The target is an AIM24 family protein from Streptomycetaceae.

Target sequence: MRNGITKVLAGRRVESVSGGGRLDLTLDGPVTVRVAHEFRFAAPSFAAPAEVEHFFPALTFRPTATLLALVGRTVDSARITLAGGLELGFTGGGALSVPPHAQLAPWSVVTPDGAVCAGLPGGEVSWIEAETGPGEE

Starting minibinder sequence: GLREFKVKVFFAASAETLERERGEIKSIILRLIKEHSPAGIMEDFELDPEDDAYSFILWSDKELAELFRGIAQQLPVKRILER

Folding the sequences together gives this model.
């Protein structure tokens, strides 16, 4: 089984969460997860029914307090779904889910050297051949 | 069977605009419910002016992600909370 996305993302600490037209989740490395059109966030809940927020970023998008609370947490799981979506779990609970999109590219993973991986329209996934295992020094 | 979902739709529009356009917003949401969850029943459609949002209860036999995507495609939605 191919675990490339796990090796790129799991274990990295969330350093910032920003908006402005999309969600940018910047992890140490640096490695950034970009989410363009839609995502869901399931926050941990001990005293109430589980709540799932569905987000549709736009130019005025600002992360909620629940999303900002991810800063300092570590990605403890990462996978690309069979349909081409992206799912991240975080220490302390919380799960980010990015669905595939039929017409638009829904997510990408980038470093300063360029994209490592991206979800494509229709649910295919592109891996940048020269960037498997980016040089972490 | 039908499950109860408590839904709150937050808009990129003022509460004044939302109140003025209540009827059209409700009609769009009801039409989308019938397209995506035909057995669905919406109750308690209410404006929350402090949050620039409408809340309602939806009884549905289907998961709601496709409905919510449809709502966001036709209305200026910032986010949708379900519980």
């Amino acid at each position: 089984m191919r675990n490339g996305i796990t090796k790129v993302l799991a274990g990295r600490r969330v350093e910032s969460v920003s908006g402005g037209g999309r969600l940018d989740l910047t992890l140490d490395g640096p490695v950034t997860v970009r989410v363009a059109h839609e995502f869901r966030f399931a926050a941990p809940s001990f005293a109430a029914p589980a709540e799932v927020e569905h987000f549709f970023p736009a130019l005025t998008f600002r992360p909620t307090a629940t999303l900002l609370a991810l800063v300092g947490r570590t990605v403890d799981s990462a996978r690309i779904t069979l349909a081409g979506g992206l799912e991240l779990g975080f220490t302390g609970g919380g799960a980010l889910s990015v669905p595939p999109h039929a017409q638009l590219a829904p997510w990408s993973v980038v470093t300063p050297d360029g994209a490592v991986c991206a979800g494509l329209p229709g649910g295919e996934v592109s891996w940048i051949e020269a960037e498997t295992g980016p040089g972490e020094e | 069977g039908l499950r109860e979902f408590k839904v709150k739709v937050f808009f990129a529009a003022s509460a004044e605009t939302l109140e003025r356009e209540r009827g059209e917003i409700k009609s769009i949401i009801l039409r989308l419910i019938k397209e995506h969850s035909p057995a669905g029943i919406m109750e308690d459609f209410e404006l929350d002016p402090e949050d620039d949002a409408y809340s309602f209860i939806l009884w549905s036999d289907k998961e709601l992600a496709e409905l919510f995507r449809g709502i966001a495609q036709q209305l200026p939605v910032k986010r949708i909370l379900e519980r």

All structures and binding changes described here are a computational model's predictions, not measurements.

The first design, F68T/K78M, leaves computed binding essentially unchanged. In the binder's second helix, Phe68 packs against the target's His54, and the smaller Thr68 keeps that contact while adding a hydrogen bond. Met78, in the binder's fifth strand, forms a backbone hydrogen bond with target Phe56, which Lys78 only grazes. Binder Glu82, however, loses its hydrogen bond to His54, so the changes may cancel. The starting sequence remains the incumbent, the best design so far.

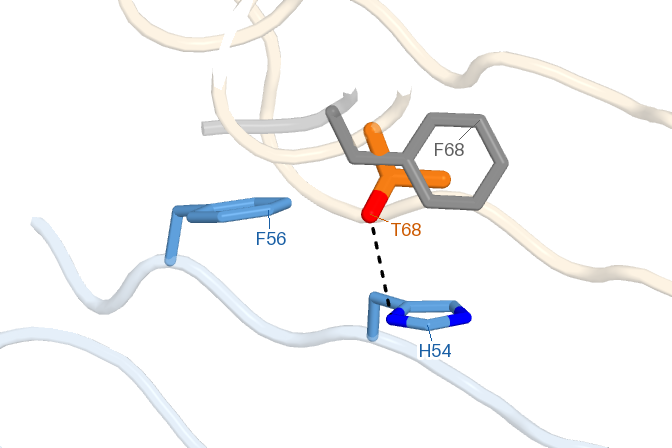
F68T beside target His54 and Phe56, with the old side chain in gray, the new one in orange and target residues in blue. Here and below, any dashes link polar atoms that lie close in one sampled model; some don't hold up in repeat predictions, and the text doesn't count them.

I28T gives a predicted gain. Position 28 lies in the binder's first helix, and neither isoleucine nor the smaller, more polar threonine makes steady contact with the target. The contacts do not explain the result, which may reflect an effect on the binder's own fold. The new incumbent carries Thr28.

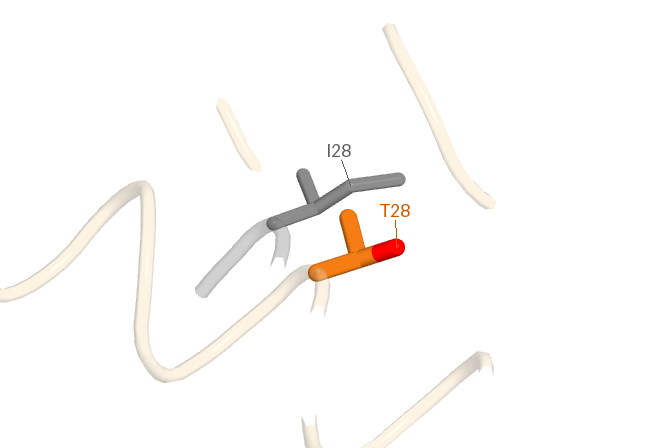
I28T, with no target residue near enough to be drawn.

R79H/I80Q is strongly disfavored by the calculation. In the incumbent's fifth strand, Arg79 forms a salt bridge with target Glu53 and packs against Phe55 and Thr64, while Ile80 pairs its backbone with target His54 and leans on Phe56. Histidine is shorter than arginine and usually uncharged, and glutamine makes a hydrophobic position polar. The model cannot place this design reliably, so neither edit can be singled out.

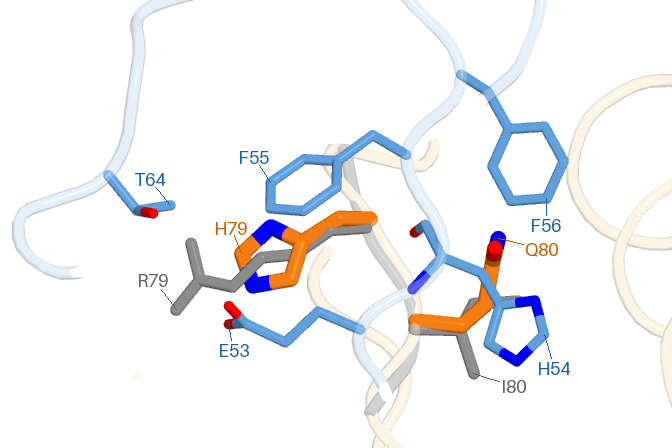
R79H/I80Q laid onto the incumbent's pose, with target Glu53, His54, Phe55, Phe56 and Thr64.

With V9T/E19K/G40A/A65P, computed binding holds about level. Binder positions 9, 19 and 40, in the first strand, the first helix and a loop, have no steady target contact before or after. In the second helix, Ala65 just reaches target Arg40 and His54, whereas the ring of Pro65 packs against His54. The closer contact brings no net benefit in this combination, and the incumbent stands.

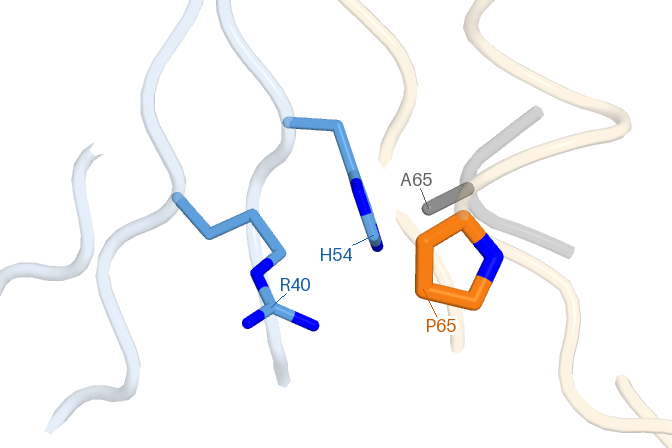
A65P with target Arg40 and His54.

The calculation favors A65S/R79Y. Binder Ser65, like alanine, only brushes target Arg40 and His54. Tyr79 gives up arginine's salt bridge and instead packs against target Glu53, Phe55 and Thr64, while binder Ile80 loses its contact with Phe56. A broad aromatic ring may suit this patch better than a flexible charged chain, although the serine could also contribute. Both edits pass into the incumbent.

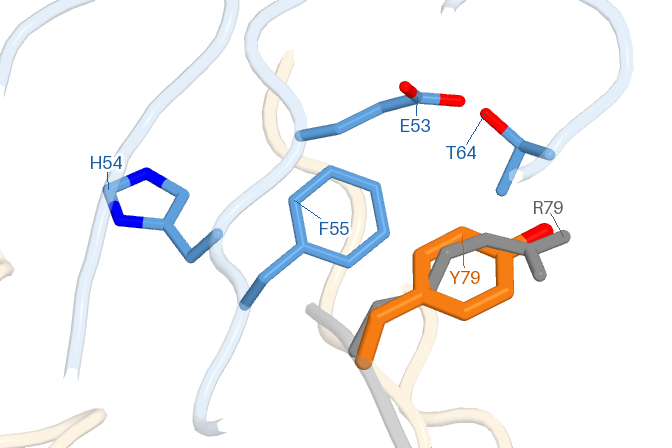
R79Y with target Glu53, His54, Phe55 and Thr64.

R69K/A72S/K78E/L81P brings a large predicted loss. In the incumbent's second helix, Arg69 forms a salt bridge with target Glu38, and both Arg69 and Ala72 rest against target Phe56. Binder Lys78 and Leu81 touch the target only lightly. The edits shorten the basic side chain, put a hydroxyl beside Phe56, reverse a charge and introduce proline, which lacks the amide hydrogen used in sheet pairing, into the binding strand. No dependable complex emerges, and any of these could be responsible.

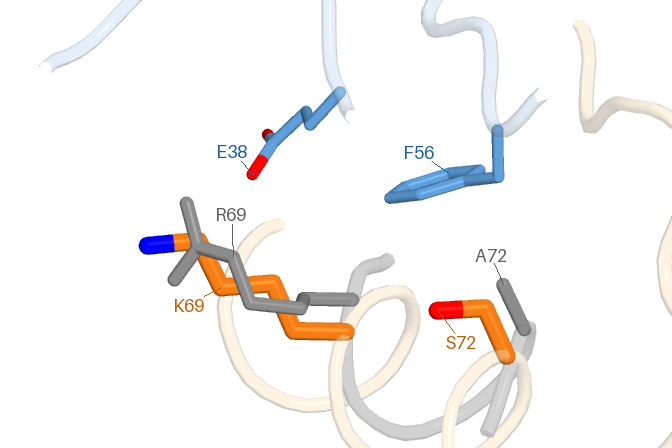
R69K/A72S with target Glu38 and Phe56.

G40A on its own makes no appreciable difference to computed binding. The added methyl group should restrict the flexibility of this binder loop, but neither residue has a steady contact with the target. The incumbent keeps Gly40.

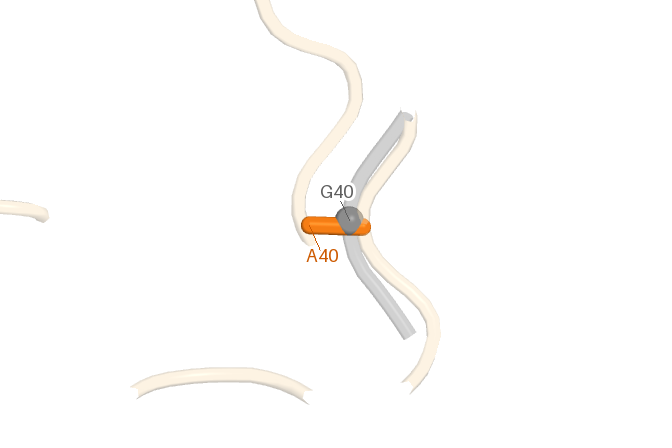
G40A, with no target residue within drawing distance.

Under E82D, computed binding goes down sharply. Binder Glu82 pairs its backbone with target Val52 and hydrogen bonds to His54. Asp82 retains both interactions, and neighboring Leu81 even gains packing against target Glu53, so the contacts do not account for the loss. Aspartate is one methylene shorter and generally less suited to β-strands, and it may make the same bonds at a cost in strain.

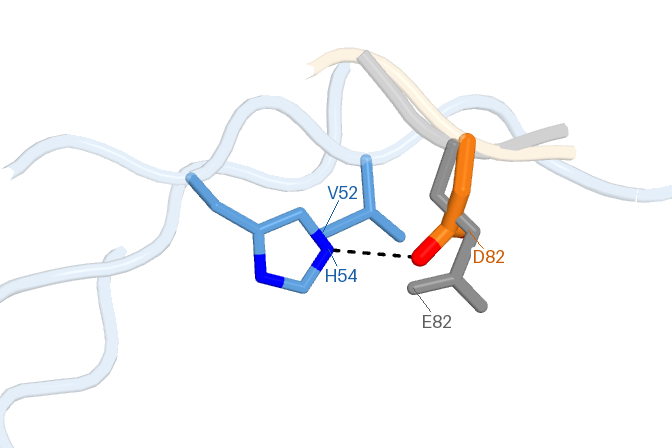
E82D with target Val52 and His54.

V9I/G40A/E66D/K78A is favored by the calculation. Binder positions 9, 40 and 66 make no steady target contact in either form, and Ala78 gives up the lysine's glancing contact with target Phe56. No new interaction explains the gain. Since G40A alone is neutral, the other edits or their combination probably matter, perhaps through the binder's internal packing. All four join the incumbent.

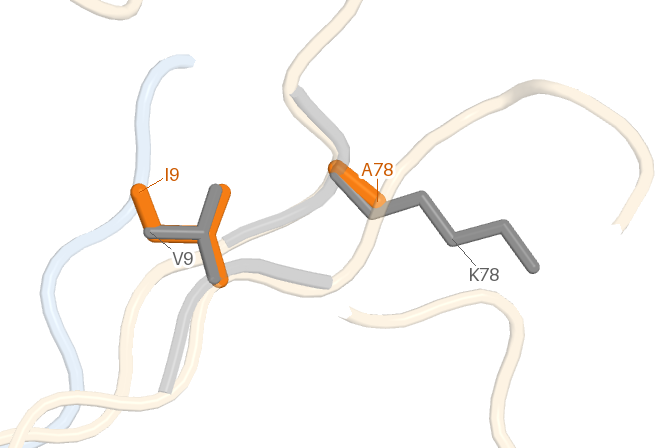
K78A and V9I, with no target residue close enough to appear.

For F68Y/Y79L/L81N/R83K, the result is a large predicted loss. Binder Tyr68 keeps phenylalanine's contact with target His54 but not with Phe56, and Leu79 covers Glu53 and Phe55 without reaching Thr64. Asn81 gains packing and a hydrogen bond with target Glu51, but Lys83 only skims Ala50 and Glu51, where Arg83 packs and forms a salt bridge. Elsewhere in the binder, Val77 and Ile80 come against Phe56 as Arg69 leaves it, and Glu82 loses its bond to His54. The new contacts apparently cannot replace the old.

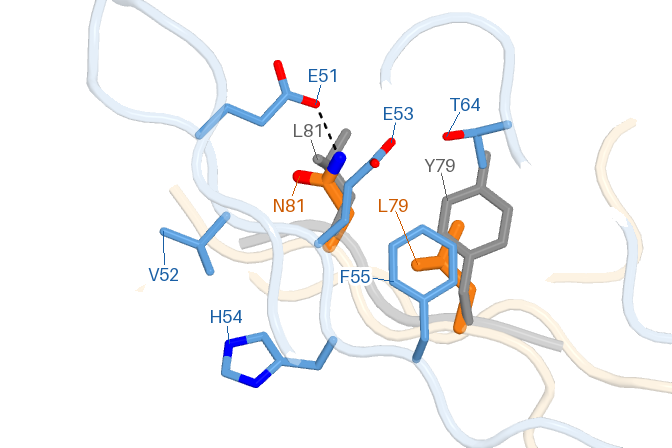
Y79L/L81N with target Glu51, Val52, Glu53, His54, Phe55 and Thr64.

R69A drives computed binding far down. Binder Ala69 still packs against target Phe56, and Ile80 gains a contact with the same ring, but the salt bridge to target Glu38 disappears. Because this edit stands alone, it is good evidence that position 69 matters, most likely by bringing a positive charge within reach of Glu38.

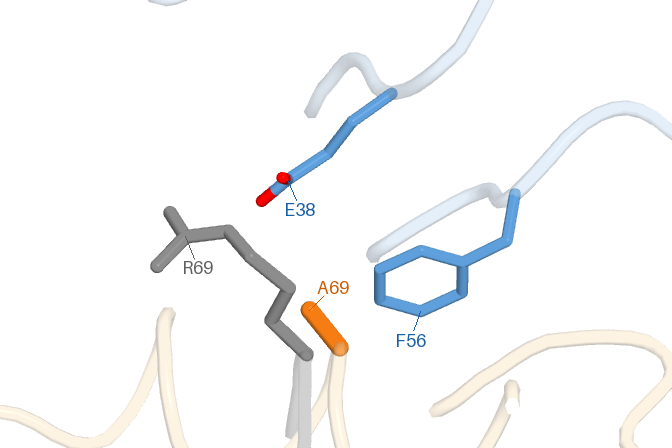
R69A with target Glu38 and Phe56.

The calculation strongly disfavors I80E/R83Y. Binder Ile80 makes a backbone hydrogen bond with target His54, and Arg83 pairs with target Glu51. Glutamate could in principle make the same backbone bond, but it is a weaker strand former, and together the edits make the binder more negative beside an acidic stretch of target. That is a plausible cause, though the model finds no trustworthy arrangement to inspect.

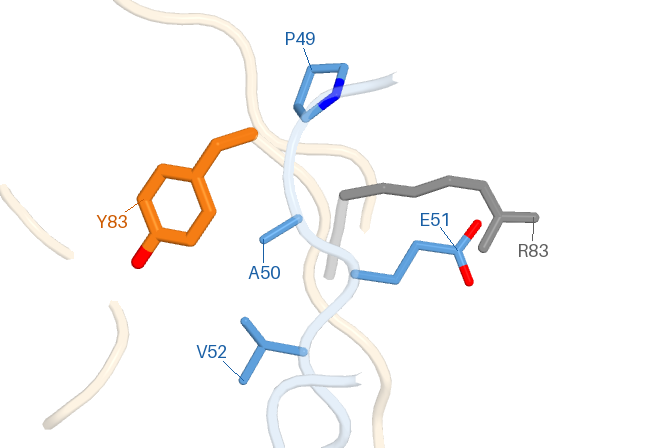
R83Y laid onto the incumbent's pose, with target Pro49, Ala50, Glu51 and Val52.

F68L/A72K/L81N/E82S produces a steep predicted loss. In the incumbent, Phe68 and Ala72 both lie against target Phe56, Leu81 skirts target residues 51 to 53, and Glu82 bonds to Val52 and His54. The edits remove an aromatic ring, put a long charged chain where a methyl group fits, and make the strand's end less hydrophobic and shorter in reach. The binder's placement becomes uncertain, and the individual effects cannot be separated.

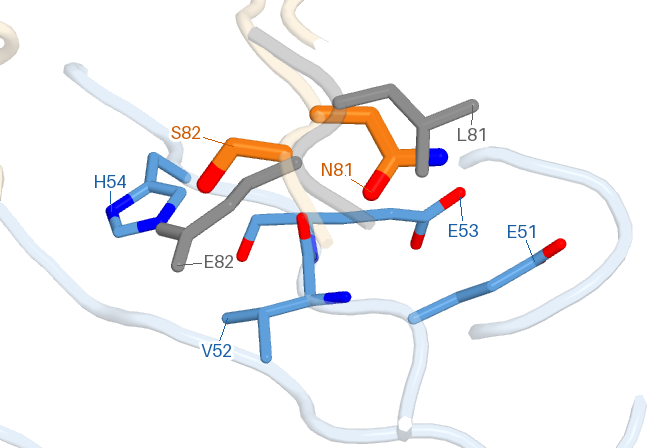
E82S and L81N superimposed on the incumbent's pose, with target Glu51, Val52, Glu53 and His54.

With R69Y/R83Y, computed binding goes down by a wide margin. Binder Tyr69 still packs on target Phe56 but cannot form a salt bridge with Glu38, and Tyr83 makes no steady contact where arginine engages target Glu51. The binder shifts on the target, and its Tyr79 loses contact with Glu53. As with R69A, packing alone seems a poor substitute for charge.

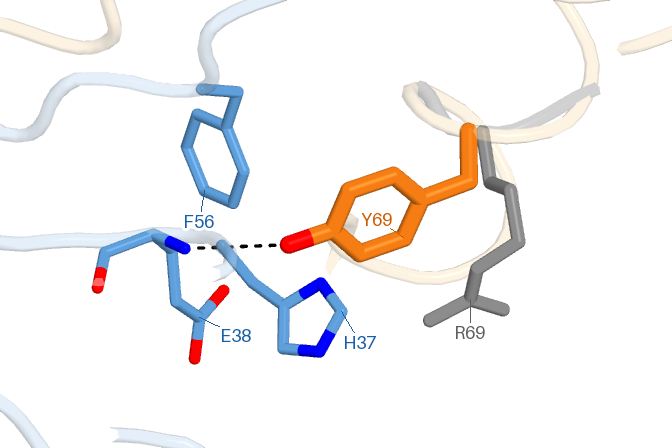
R69Y with target His37, Glu38 and Phe56, the old binder laid onto the new pose.

F68Y/R83K gives a predicted loss. Binder Tyr68 preserves the packing against target His54 and Phe56. Lys83 still lies against target Glu51 but forms no salt bridge, and binder Glu82 loses its hydrogen bond to His54. That bond also disappears in the neutral F68T/K78M design, so suspicion falls more on lysine, which lacks arginine's reach and broad guanidinium group. An effect of the tyrosine hydroxyl cannot be excluded.

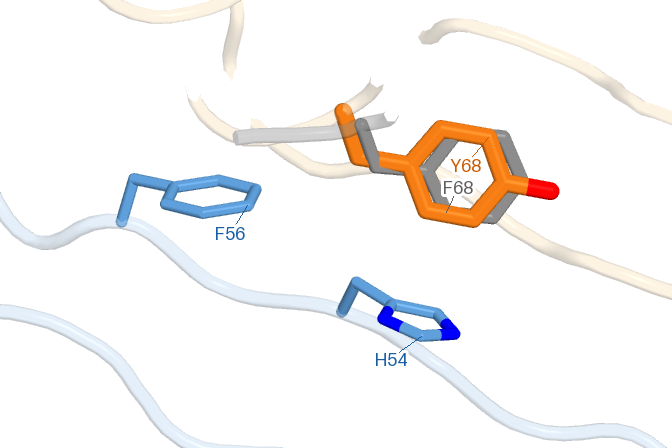
F68Y with target His54 and Phe56.

A72I/I80M is heavily disfavored by the calculation. Binder Ala72 fits against target Phe56, where a bulky isoleucine may crowd the ring. At position 80, whose backbone bonds to target His54, methionine replaces a branched strand former with a flexible chain. No convincing bound structure is obtained, so these explanations are tentative, but hydrophobic character alone is apparently insufficient.

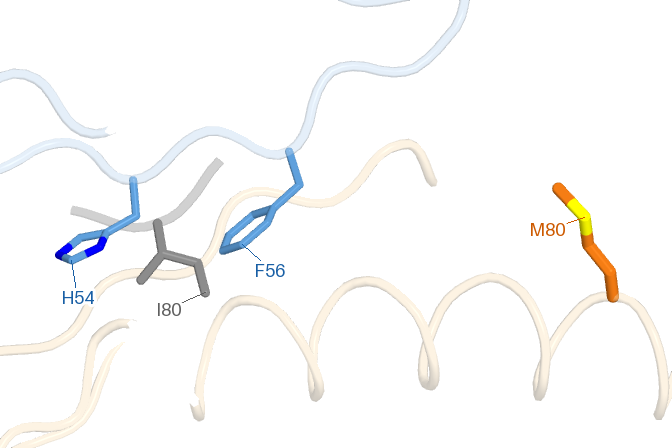
I80M overlaid on the incumbent's pose, with target His54 and Phe56.

S65P/Y79R incurs a large predicted loss. Binder Pro65 packs on target His54, which serine only brushes. Arg79 restores the salt bridge with target Glu53 and keeps the contacts with Phe55 and Thr64, and binder Ile80 returns to Phe56. The contacts look ample and do not explain the drop. Proline at 65 is tolerated in an earlier design, which points toward losing tyrosine as the cost, though neither edit is isolated.

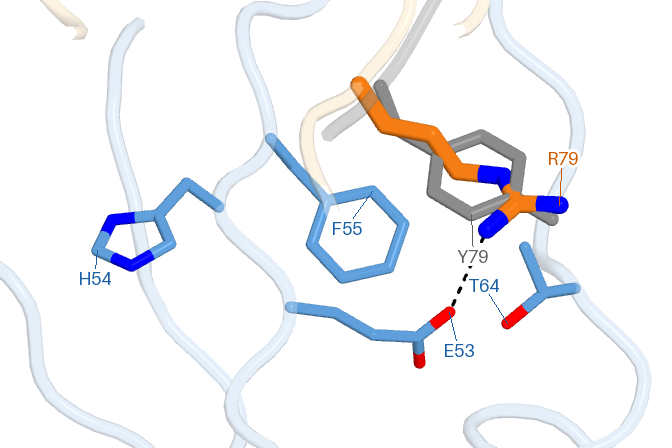
Y79R with target Glu53, His54, Phe55 and Thr64.

Computed binding falls steeply for S65Q/R69L/A72G/R83F. Leucine and phenylalanine remove the binder's charged partners for target Glu38 and Glu51. Glycine removes the methyl group that meets target Phe56 and tends to weaken helices, while glutamine adds bulk near target Arg40 and His54. The model settles on no reliable complex, and the loss of Arg69 may alone be enough to explain the poorer outcome.

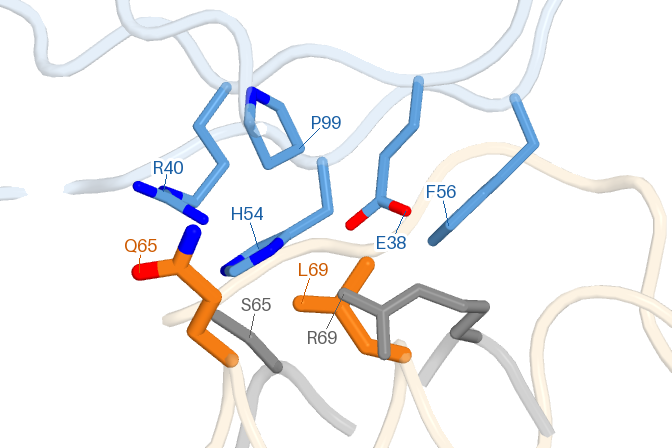
S65Q/R69L laid onto the incumbent's pose, with target Glu38, Arg40, His54, Phe56 and Pro99.

L81Y results in a large predicted loss. Binder Leu81 makes only light contact with target Glu51, Val52 and Glu53, whereas Tyr81 packs against Glu51 and hydrogen bonds to it. Binder Glu82 also gains packing on target His54, but Arg83 loses its salt bridge with Glu51. The tyrosine may compete for that glutamate, so that a new contact displaces a more useful one.

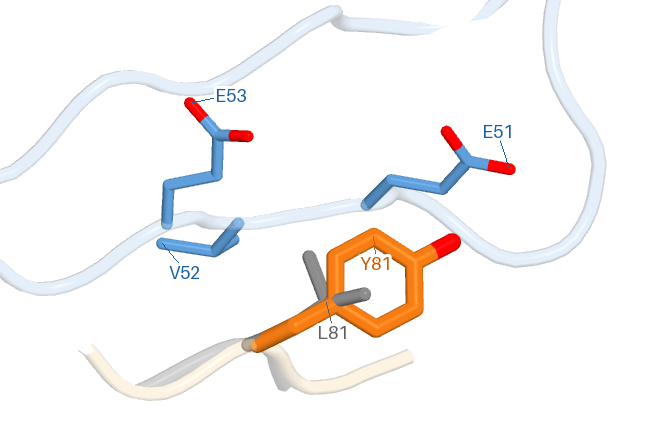
L81Y with target Glu51, Val52 and Glu53.

The best design overall is the incumbent, which carries V9I/I28T/G40A/A65S/E66D/K78A/R79Y. Its interface is modelled with confidence, and its computed binding is far better than that of the starting sequence.

Final sequence: GLREFKVKIFFAASAETLERERGEIKSTILRLIKEHSPAAIMEDFELDPEDDAYSFILWSDKELSDLFRGIAQQLPVAYILER

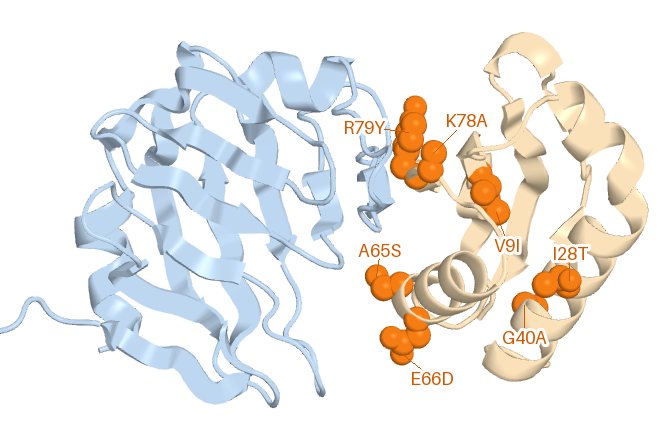
The final complex, with the target in pale blue, the binder in pale orange and side chains that differ from the start as orange spheres.

Against this target, the predictions favor a binder strand that pairs through the backbones of Ile80 and Glu82 with target His54 and Val52, beside a helix that covers His54 and Phe56. The clearest side-chain preferences are arginine at binder position 69, facing target Glu38, and glutamate over aspartate at 82. Arginine at 83, facing target Glu51, also appears valuable, as does a neighbor such as Leu81 that leaves their salt bridge intact. Evidence from combined edits supports tyrosine at 79 across target Glu53, Phe55 and Thr64, a small alanine at 72 against Phe56, and isoleucine at 80. Phe68 packs on His54 and Phe56, although threonine is tolerated there in one combination.

The predictions argue against removing either interface arginine, shortening Glu82 or placing tyrosine at 81, and more tentatively against crowding position 72 or putting proline in the pairing strand. They also show that added contacts need not improve computed binding, and that edits away from the interface, such as I28T, can.